Client: Which surface does this 72-residue minibinder cover on the flagellar assembly protein FliW from Sanguibacter?

Target: MTAVPPAHTAADDHVRLVAPLLGLGGTLDFTLRALDEHGTVFALRSEDACDDAPGTRLYLVHAAAHVAGYAPDTTAMHLALLGEDGVASSPDDIATLVVLNPEGADGVPTVNLLAPLLVDTRTHRAVQVVLEGDWPVQTPLSPTSVRKTS

Starting binder: SNMSPIEELEEYMIKQAKILSKKYKLMSPEAYIILSIRDLMALSKGKMTPEEVKEAIKKRLKELEEELKRNQ

Folding the sequences together gives this model.
Amino acid sequence: MTAVPPAHTAADDHVRLVAPLLGLGGTLDFTLRALDEHGTVFALRSEDACDDAPGTRLYLVHAAAHVAGYAPDTTAMHLALLGEDGVASSPDDIATLVVLNPEGADGVPTVNLLAPLLVDTRTHRAVQVVLEGDWPVQTPLSPTSVRKTS
Amino acid sequence: SNMSPIEELEEYMIKQAKILSKKYKLMSPEAYIILSIRDLMALSKGKMTPEEVKEAIKKRLKELEEELKRNQ
Repeated sequence: MTAVPPAHTAADDHVRLVAPLLGLGGTLDFTLRALDEHGTVFALRSEDACDDAPGTRLYLVHAAAHVAGYAPDTTAMHLALLGEDGVASSPDDIATLVVLNPEGADGVPTVNLLAPLLVDTRTHRAVQVVLEGDWPVQTPLSPTSVRKTS
Repeated sequence: SNMSPIEELEEYMIKQAKILSKKYKLMSPEAYIILSIRDLMALSKGKMTPEEVKEAIKKRLKELEEELKRNQ
């Protein structure tokens, strides 16, 4: 499974949530914008934003690109929710994005591995799910700007 | 252009990451972006003005550039 579809650094993709984000209200229409050329870091913003009402904005990272060893299974229910016209999504089309908390301890960002956002890259439907099991909600993400390779 | 201030800063951040990654082989542009997102969130929460966020992002770039020079 590839990490992400190609990113559009200036282009926004519409995403329809099948249920509201956990704890954030009822809006379902969002724009998902890649912030890097490999499509692994994203801004997710609600489409109800305006100058006087900024809406919801979250940042996420593609789990396969940034969180080693994290590959939770999608369930049949997840795939059914994300599908269209009575046809469930294929697990091969699902991007798993995790919400970035940029203000972790001492400025180290963390990610929420308990409640990923699952995105069907073919249908552009998405759902935030709470995984079964003991998944951490504040896993440090230690990106280094130096020494990607030796 | 009628881009929102946060969208303009996102564009600035993306552009600077690309420039810096071409200049320094060992830099990860995704890592710079992830580390800079705190400053963007401060803008969206009303804690900083767009001008203050832009200066914070520039300061982070300068600090990173100095670290990259020390590690080359």

Consultant: It covers a patch of strands and loops, with target R33, R45 and R57 on one side, L35 and Y59 in the middle, and V41, V61, P109 and L141 beyond. Binder helix 1 faces the arginines, and helix 2 crosses the nonpolar part. All structures here are models, so every effect on binding is a prediction, not a measurement.

Client: Taking that binder as the parent sequence, what about E10V, E11W and Y32W? E10 forms salt bridges with target R33 and R57, hydrogen-bonds to Y59 and touches L35. E11 pairs with R33, and Y32 has no stable contact.

Consultant: This variant is predicted to weaken binding greatly, and no reliable pose emerges. Removing acids that face arginines is a plausible cause, though the swaps can't be separated.

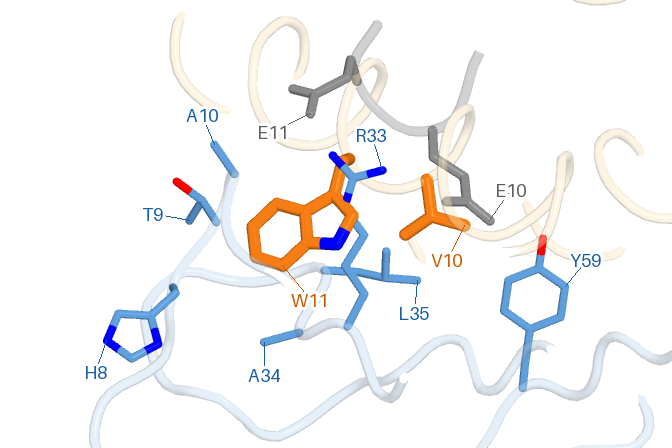
E10V and E11W overlaid near target R33, L35 and Y59, with old side chains gray, new ones orange and target residues blue. Throughout, dashed lines are the polar contacts of just the one model drawn; the text goes by what most predictions agree on, which may be fewer bonds.

Client: And E10Q with M13R? Binder M13 only grazes target L35.

Consultant: The pair is computed to be highly unfavorable, with no dependable placement. Glutamine keeps glutamate's shape without its charge, and the added arginine may be unwelcome near a positive patch.

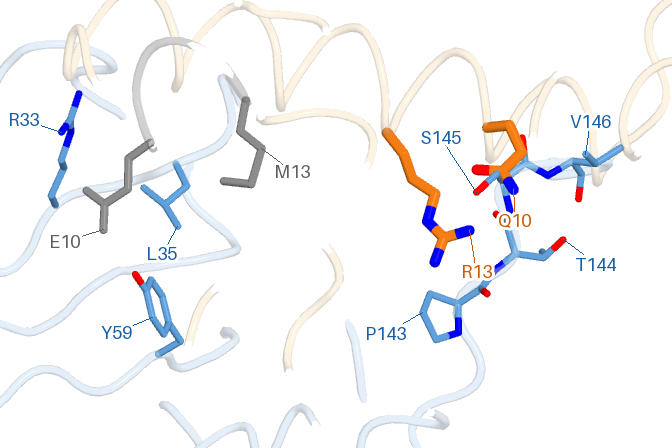
E10Q and M13R overlaid near target R33, L35 and Y59.

Client: What of I14E, E30Q and N71K? I14 rests on target L35, E30 lies against V41 and the like-charged D36, and N71 makes no lasting contact.

Consultant: Binding is predicted to weaken sharply, and the pose is uncertain. Any relief of repulsion at position 30 may be outweighed by putting an acid against a leucine and close to binder E10.

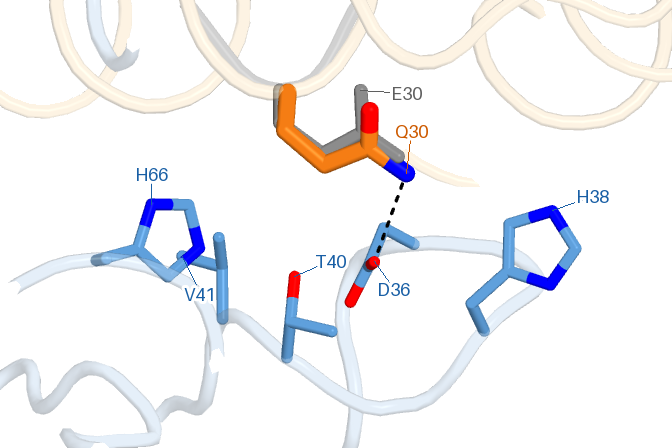
E30Q with target D36, H38 and V41.

Client: Suppose I14E comes with E10Y, replacing both the contact with target L35 and the acid between R33 and R57?

Consultant: That is computed to be unfavorable. The binder shifts, Y10 lies against target R57 and Y59, and E14 takes over the salt bridges to R33 and R57 and the hydrogen bond to Y59. The site seems to attract an acid even from another helical turn, without full compensation.

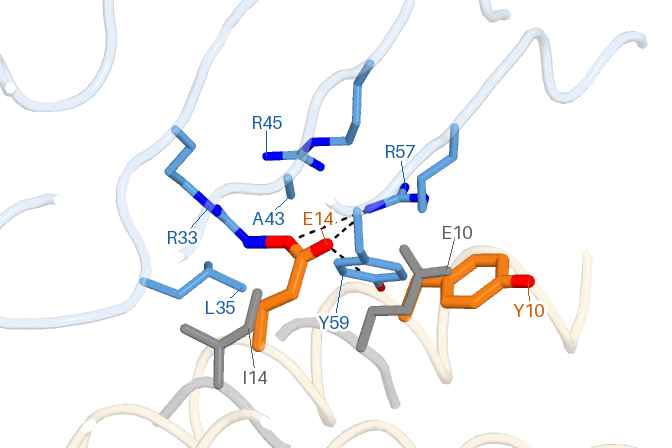
E10Y and I14E with target R33, R57 and Y59.

Client: How about I34W and N71W? I34 nestles among target V41, V61, L100, P109, L141 and P143, while N71 is free of the target.

Consultant: Together they are predicted to weaken binding. W34 touches only target H66 and L141, suggesting it is too bulky for the hollow. W71 reaches target K148, evidently without making up the loss.

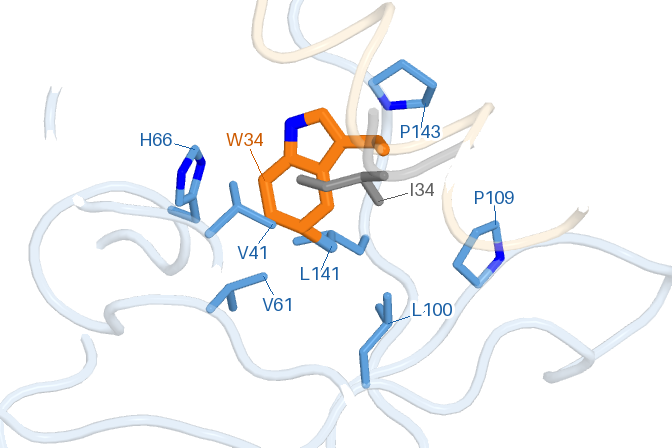
I34W with target V41, V61, H66 and L141.

Client: What happens with E7D and I33M? E7 pairs with target R45, and I33 sits against L35 and D36.

Consultant: The result is computed to be unfavorable. D7 bridges target R45 and R57, and M33 keeps the same neighbors. However, binder E11 loses its packing on target R33, and binder I34 leaves target V41, so the fit may loosen elsewhere.

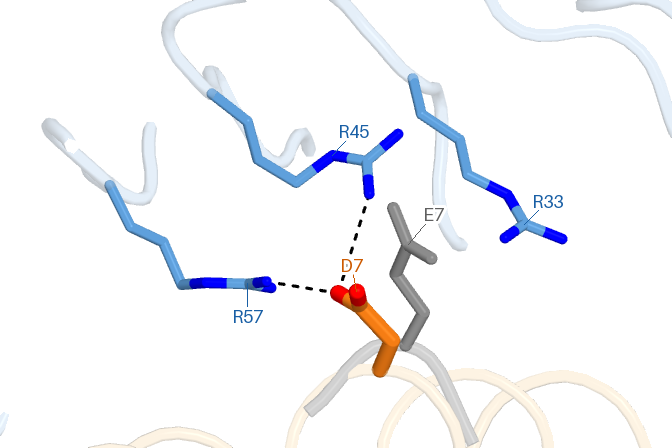
E7D with target R33, R45 and R57.

Client: And I14F, L40F and L64S? I14 meets target L35, L40 meets Y59, and L64 has no steady partner there.

Consultant: Weaker binding is predicted. F14 still touches target L35, F40 only brushes Y59, and S64 stays clear. The rings appear to add little, and serine might cost the binder internal packing.

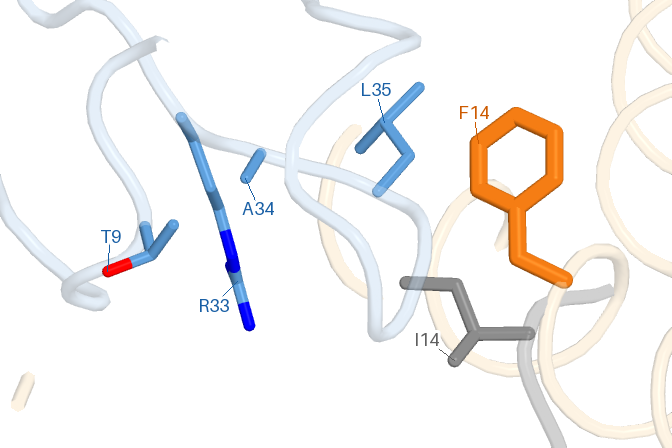
I14F with target R33 and L35.

Client: What about E11N, I14T and I34M, which change the partners of target R33, L35 and the nonpolar hollow?

Consultant: They are computed to be very unfavorable, leaving no trustworthy pose. Charge, nonpolar surface and shape all change at once, so no single swap can be blamed.

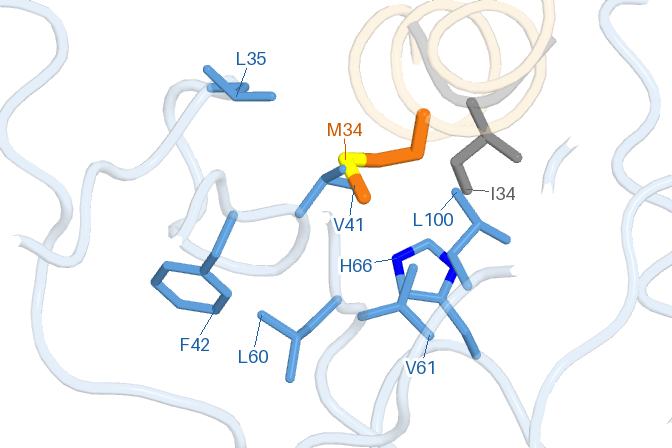
I34M overlaid near target V41, V61 and L100.

Client: Then E11Q, I33A and L64F? E11 pairs with target R33, I33 covers L35 and D36, and L64 is off the interface.

Consultant: A large weakening is predicted, and the model can't place the binder with confidence. Alanine probably leaves target L35 less covered, though the other swaps may contribute.

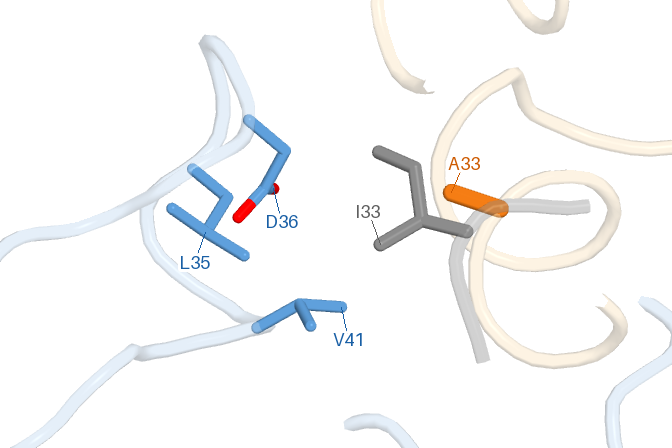
I33A with target L35, D36 and V41.

Client: How do E10D, S28A and L68I fare? E10 bridges target R33 and R57, S28 skims T144, S145 and K148, and L68 has no regular contact.

Consultant: This set is computed to be strongly unfavorable, with no settled pose. Aspartate keeps the charge but may be too short to reach both arginines and Y59. Its effect isn't isolated.

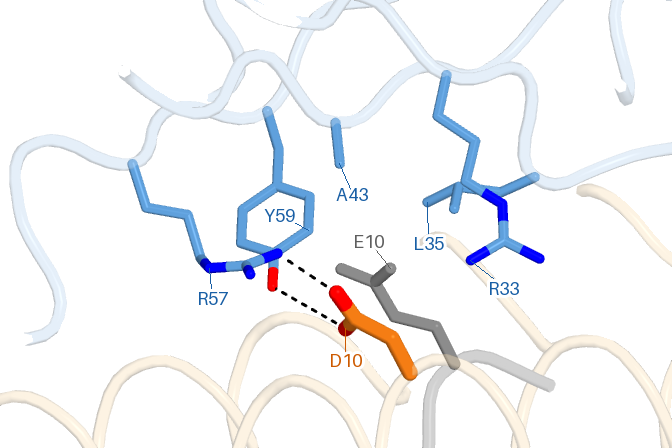
E10D with target R33, R57 and Y59.

Client: And L26Y, L40W and L68Q? L26 brushes target S145 through K148, L40 leans on Y59, and L68 stays apart.

Consultant: These are predicted to weaken binding. Y26 just reaches target V146, and W40 stays on Y59. Binder I34 loses target V61 and L141, so the added bulk may unseat helix 2.

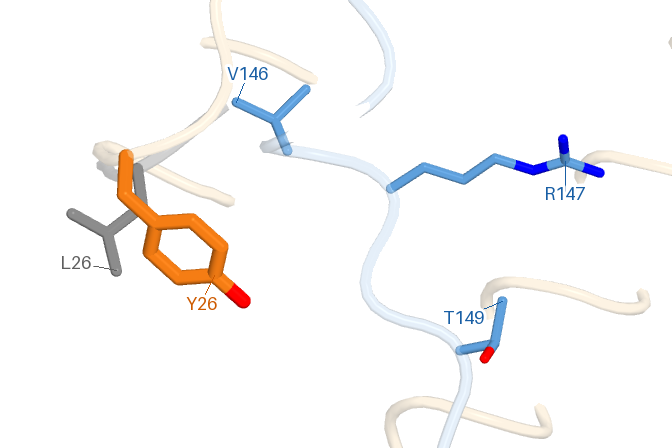
L26Y with target V146 and R147.

Client: What about M13I and S36I? M13 grazes target L35, and binder S36 has no stable target contact.

Consultant: The pair is predicted to strengthen binding greatly and becomes the parent sequence. Neither isoleucine steadily touches the target, but the pose shifts. Binder E10 now packs against target Y59, I37 against target L35, and R38 against P109, while I34 and I37 leave target L100. Better packing inside the binder may reposition its helices, though neither swap can take sole credit.

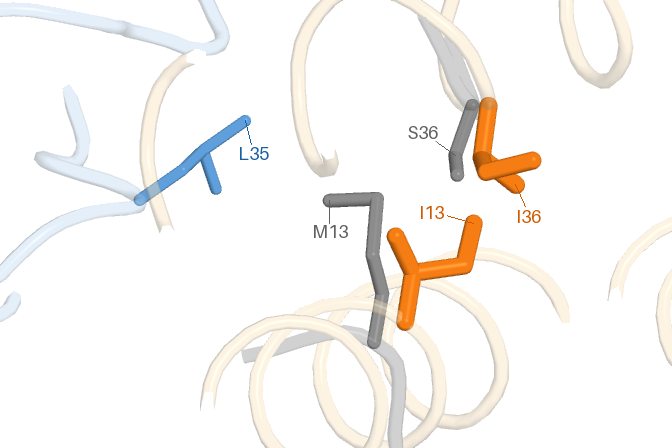
M13I and S36I with target L35.

Client: On that parent, what of L26K, I34M and I37F? L26 skims target R147, I34 fills the hollow, and I37 contacts target L35 and Y59.

Consultant: The variant is computed to be highly unfavorable. M34 and F37 keep their partners, M34 adds target L100, and K26 grazes R147 and K148. Binder E7 loses a salt bridge to target R57, and binder R38 leaves P109. Lysine near positive residues might also hurt, but the contacts don't fully explain so large a drop.

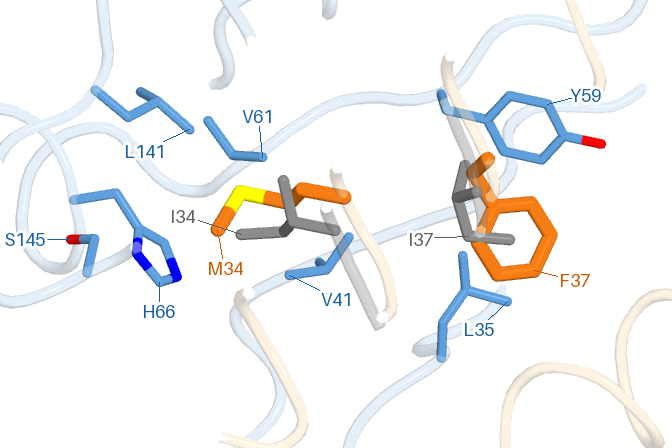
I34M and I37F with target L35, V41, Y59 and V61.

Client: And A17S, A31G and K54E? Only A31 has a steady target contact, with V146.

Consultant: This combination is computed to be favorable, and all three swaps enter the parent sequence. G31 hardly reaches target V146, and S17 and E54 remain off the interface, so the contacts don't account for the gain.

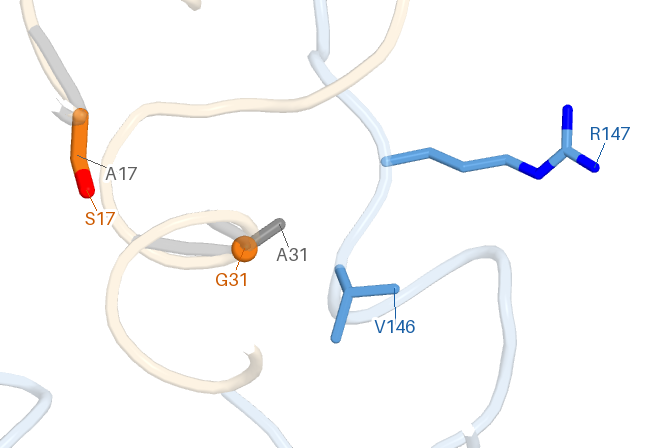
A31G and A17S with target V146 and R147.

Client: What do Y24F and I34N do? Y24 has no lasting target contact, while I34 sits among target V41, V61, P109 and L141.

Consultant: They are predicted to weaken binding severely, with no reliable pose. The likelier cause is asparagine, whose polar amide would find few partners among those side chains.

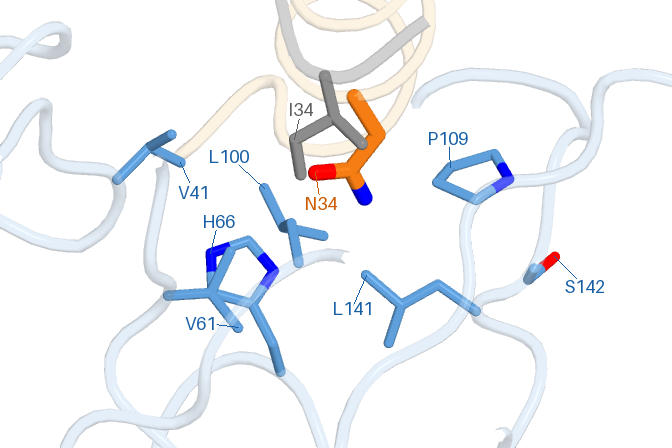
I34N with target V41, V61, P109 and L141.

Client: How about E11Q, L26W and R38H? E11 pairs with target R33, L26 brushes R147, and R38 touches P109 and hydrogen-bonds to the G104 backbone.

Consultant: The effect is computed to be about neutral, so the parent sequence stays. Q11 loses target R33, W26 skims R147 and K148, and H38 keeps P109 while bonding to the N101 backbone. The E11 salt bridge seems dispensable here, unless the other swaps offset its loss.

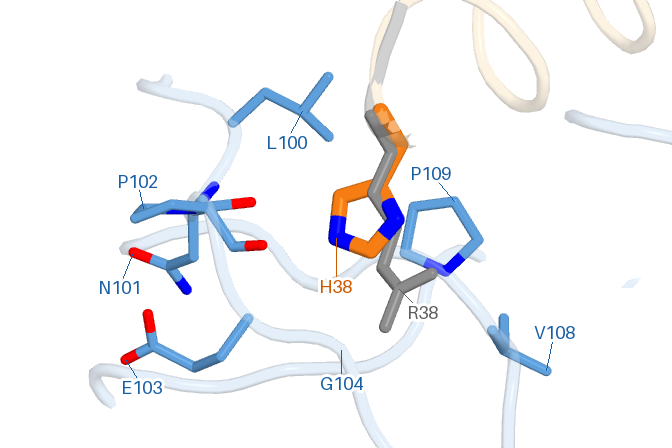
R38H with target N101, G104 and P109.

Client: Which design is best overall?

Consultant: The one carrying M13I, A17S, A31G, S36I and K54E. It has a confidently modeled interface and is predicted to bind much more strongly than the start.

Final binder: SNMSPIEELEEYIIKQSKILSKKYKLMSPEGYIILIIRDLMALSKGKMTPEEVEEAIKKRLKELEEELKRNQ

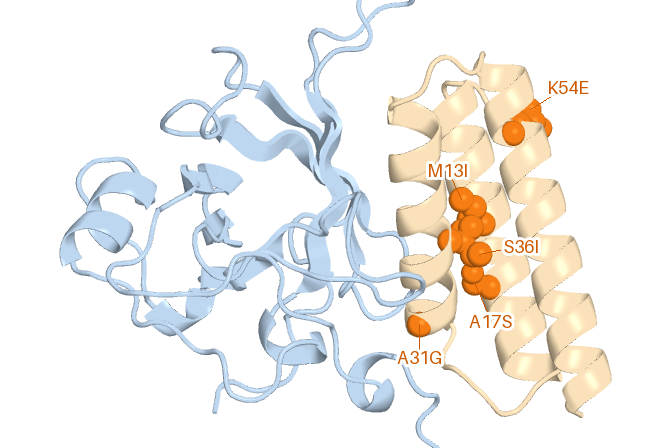
The whole final complex, target pale blue and binder pale orange, with side chains that differ from the start as orange spheres.

Client: So what does this target want from a binder?

Consultant: The predictions favor glutamate at binder position 10, reaching target R33, R57 and Y59, with E7 facing R45. They favor isoleucine at 34 for the hollow of target V41, V61, P109 and L141, and at 14, 33 and 37 around target L35. Binder M41 covers target Y59 and P102, while positions 11 and 38 look more tolerant. Gains come from swaps at or beyond the interface's edge, including isoleucines at 13 and 36.

Because the swaps come in groups, the warnings are inferences. The predictions argue against neutralizing or shortening E10, putting polar residues at 14 or 34, trimming I33, and placing aromatic rings at 14, 34, 37 or 40.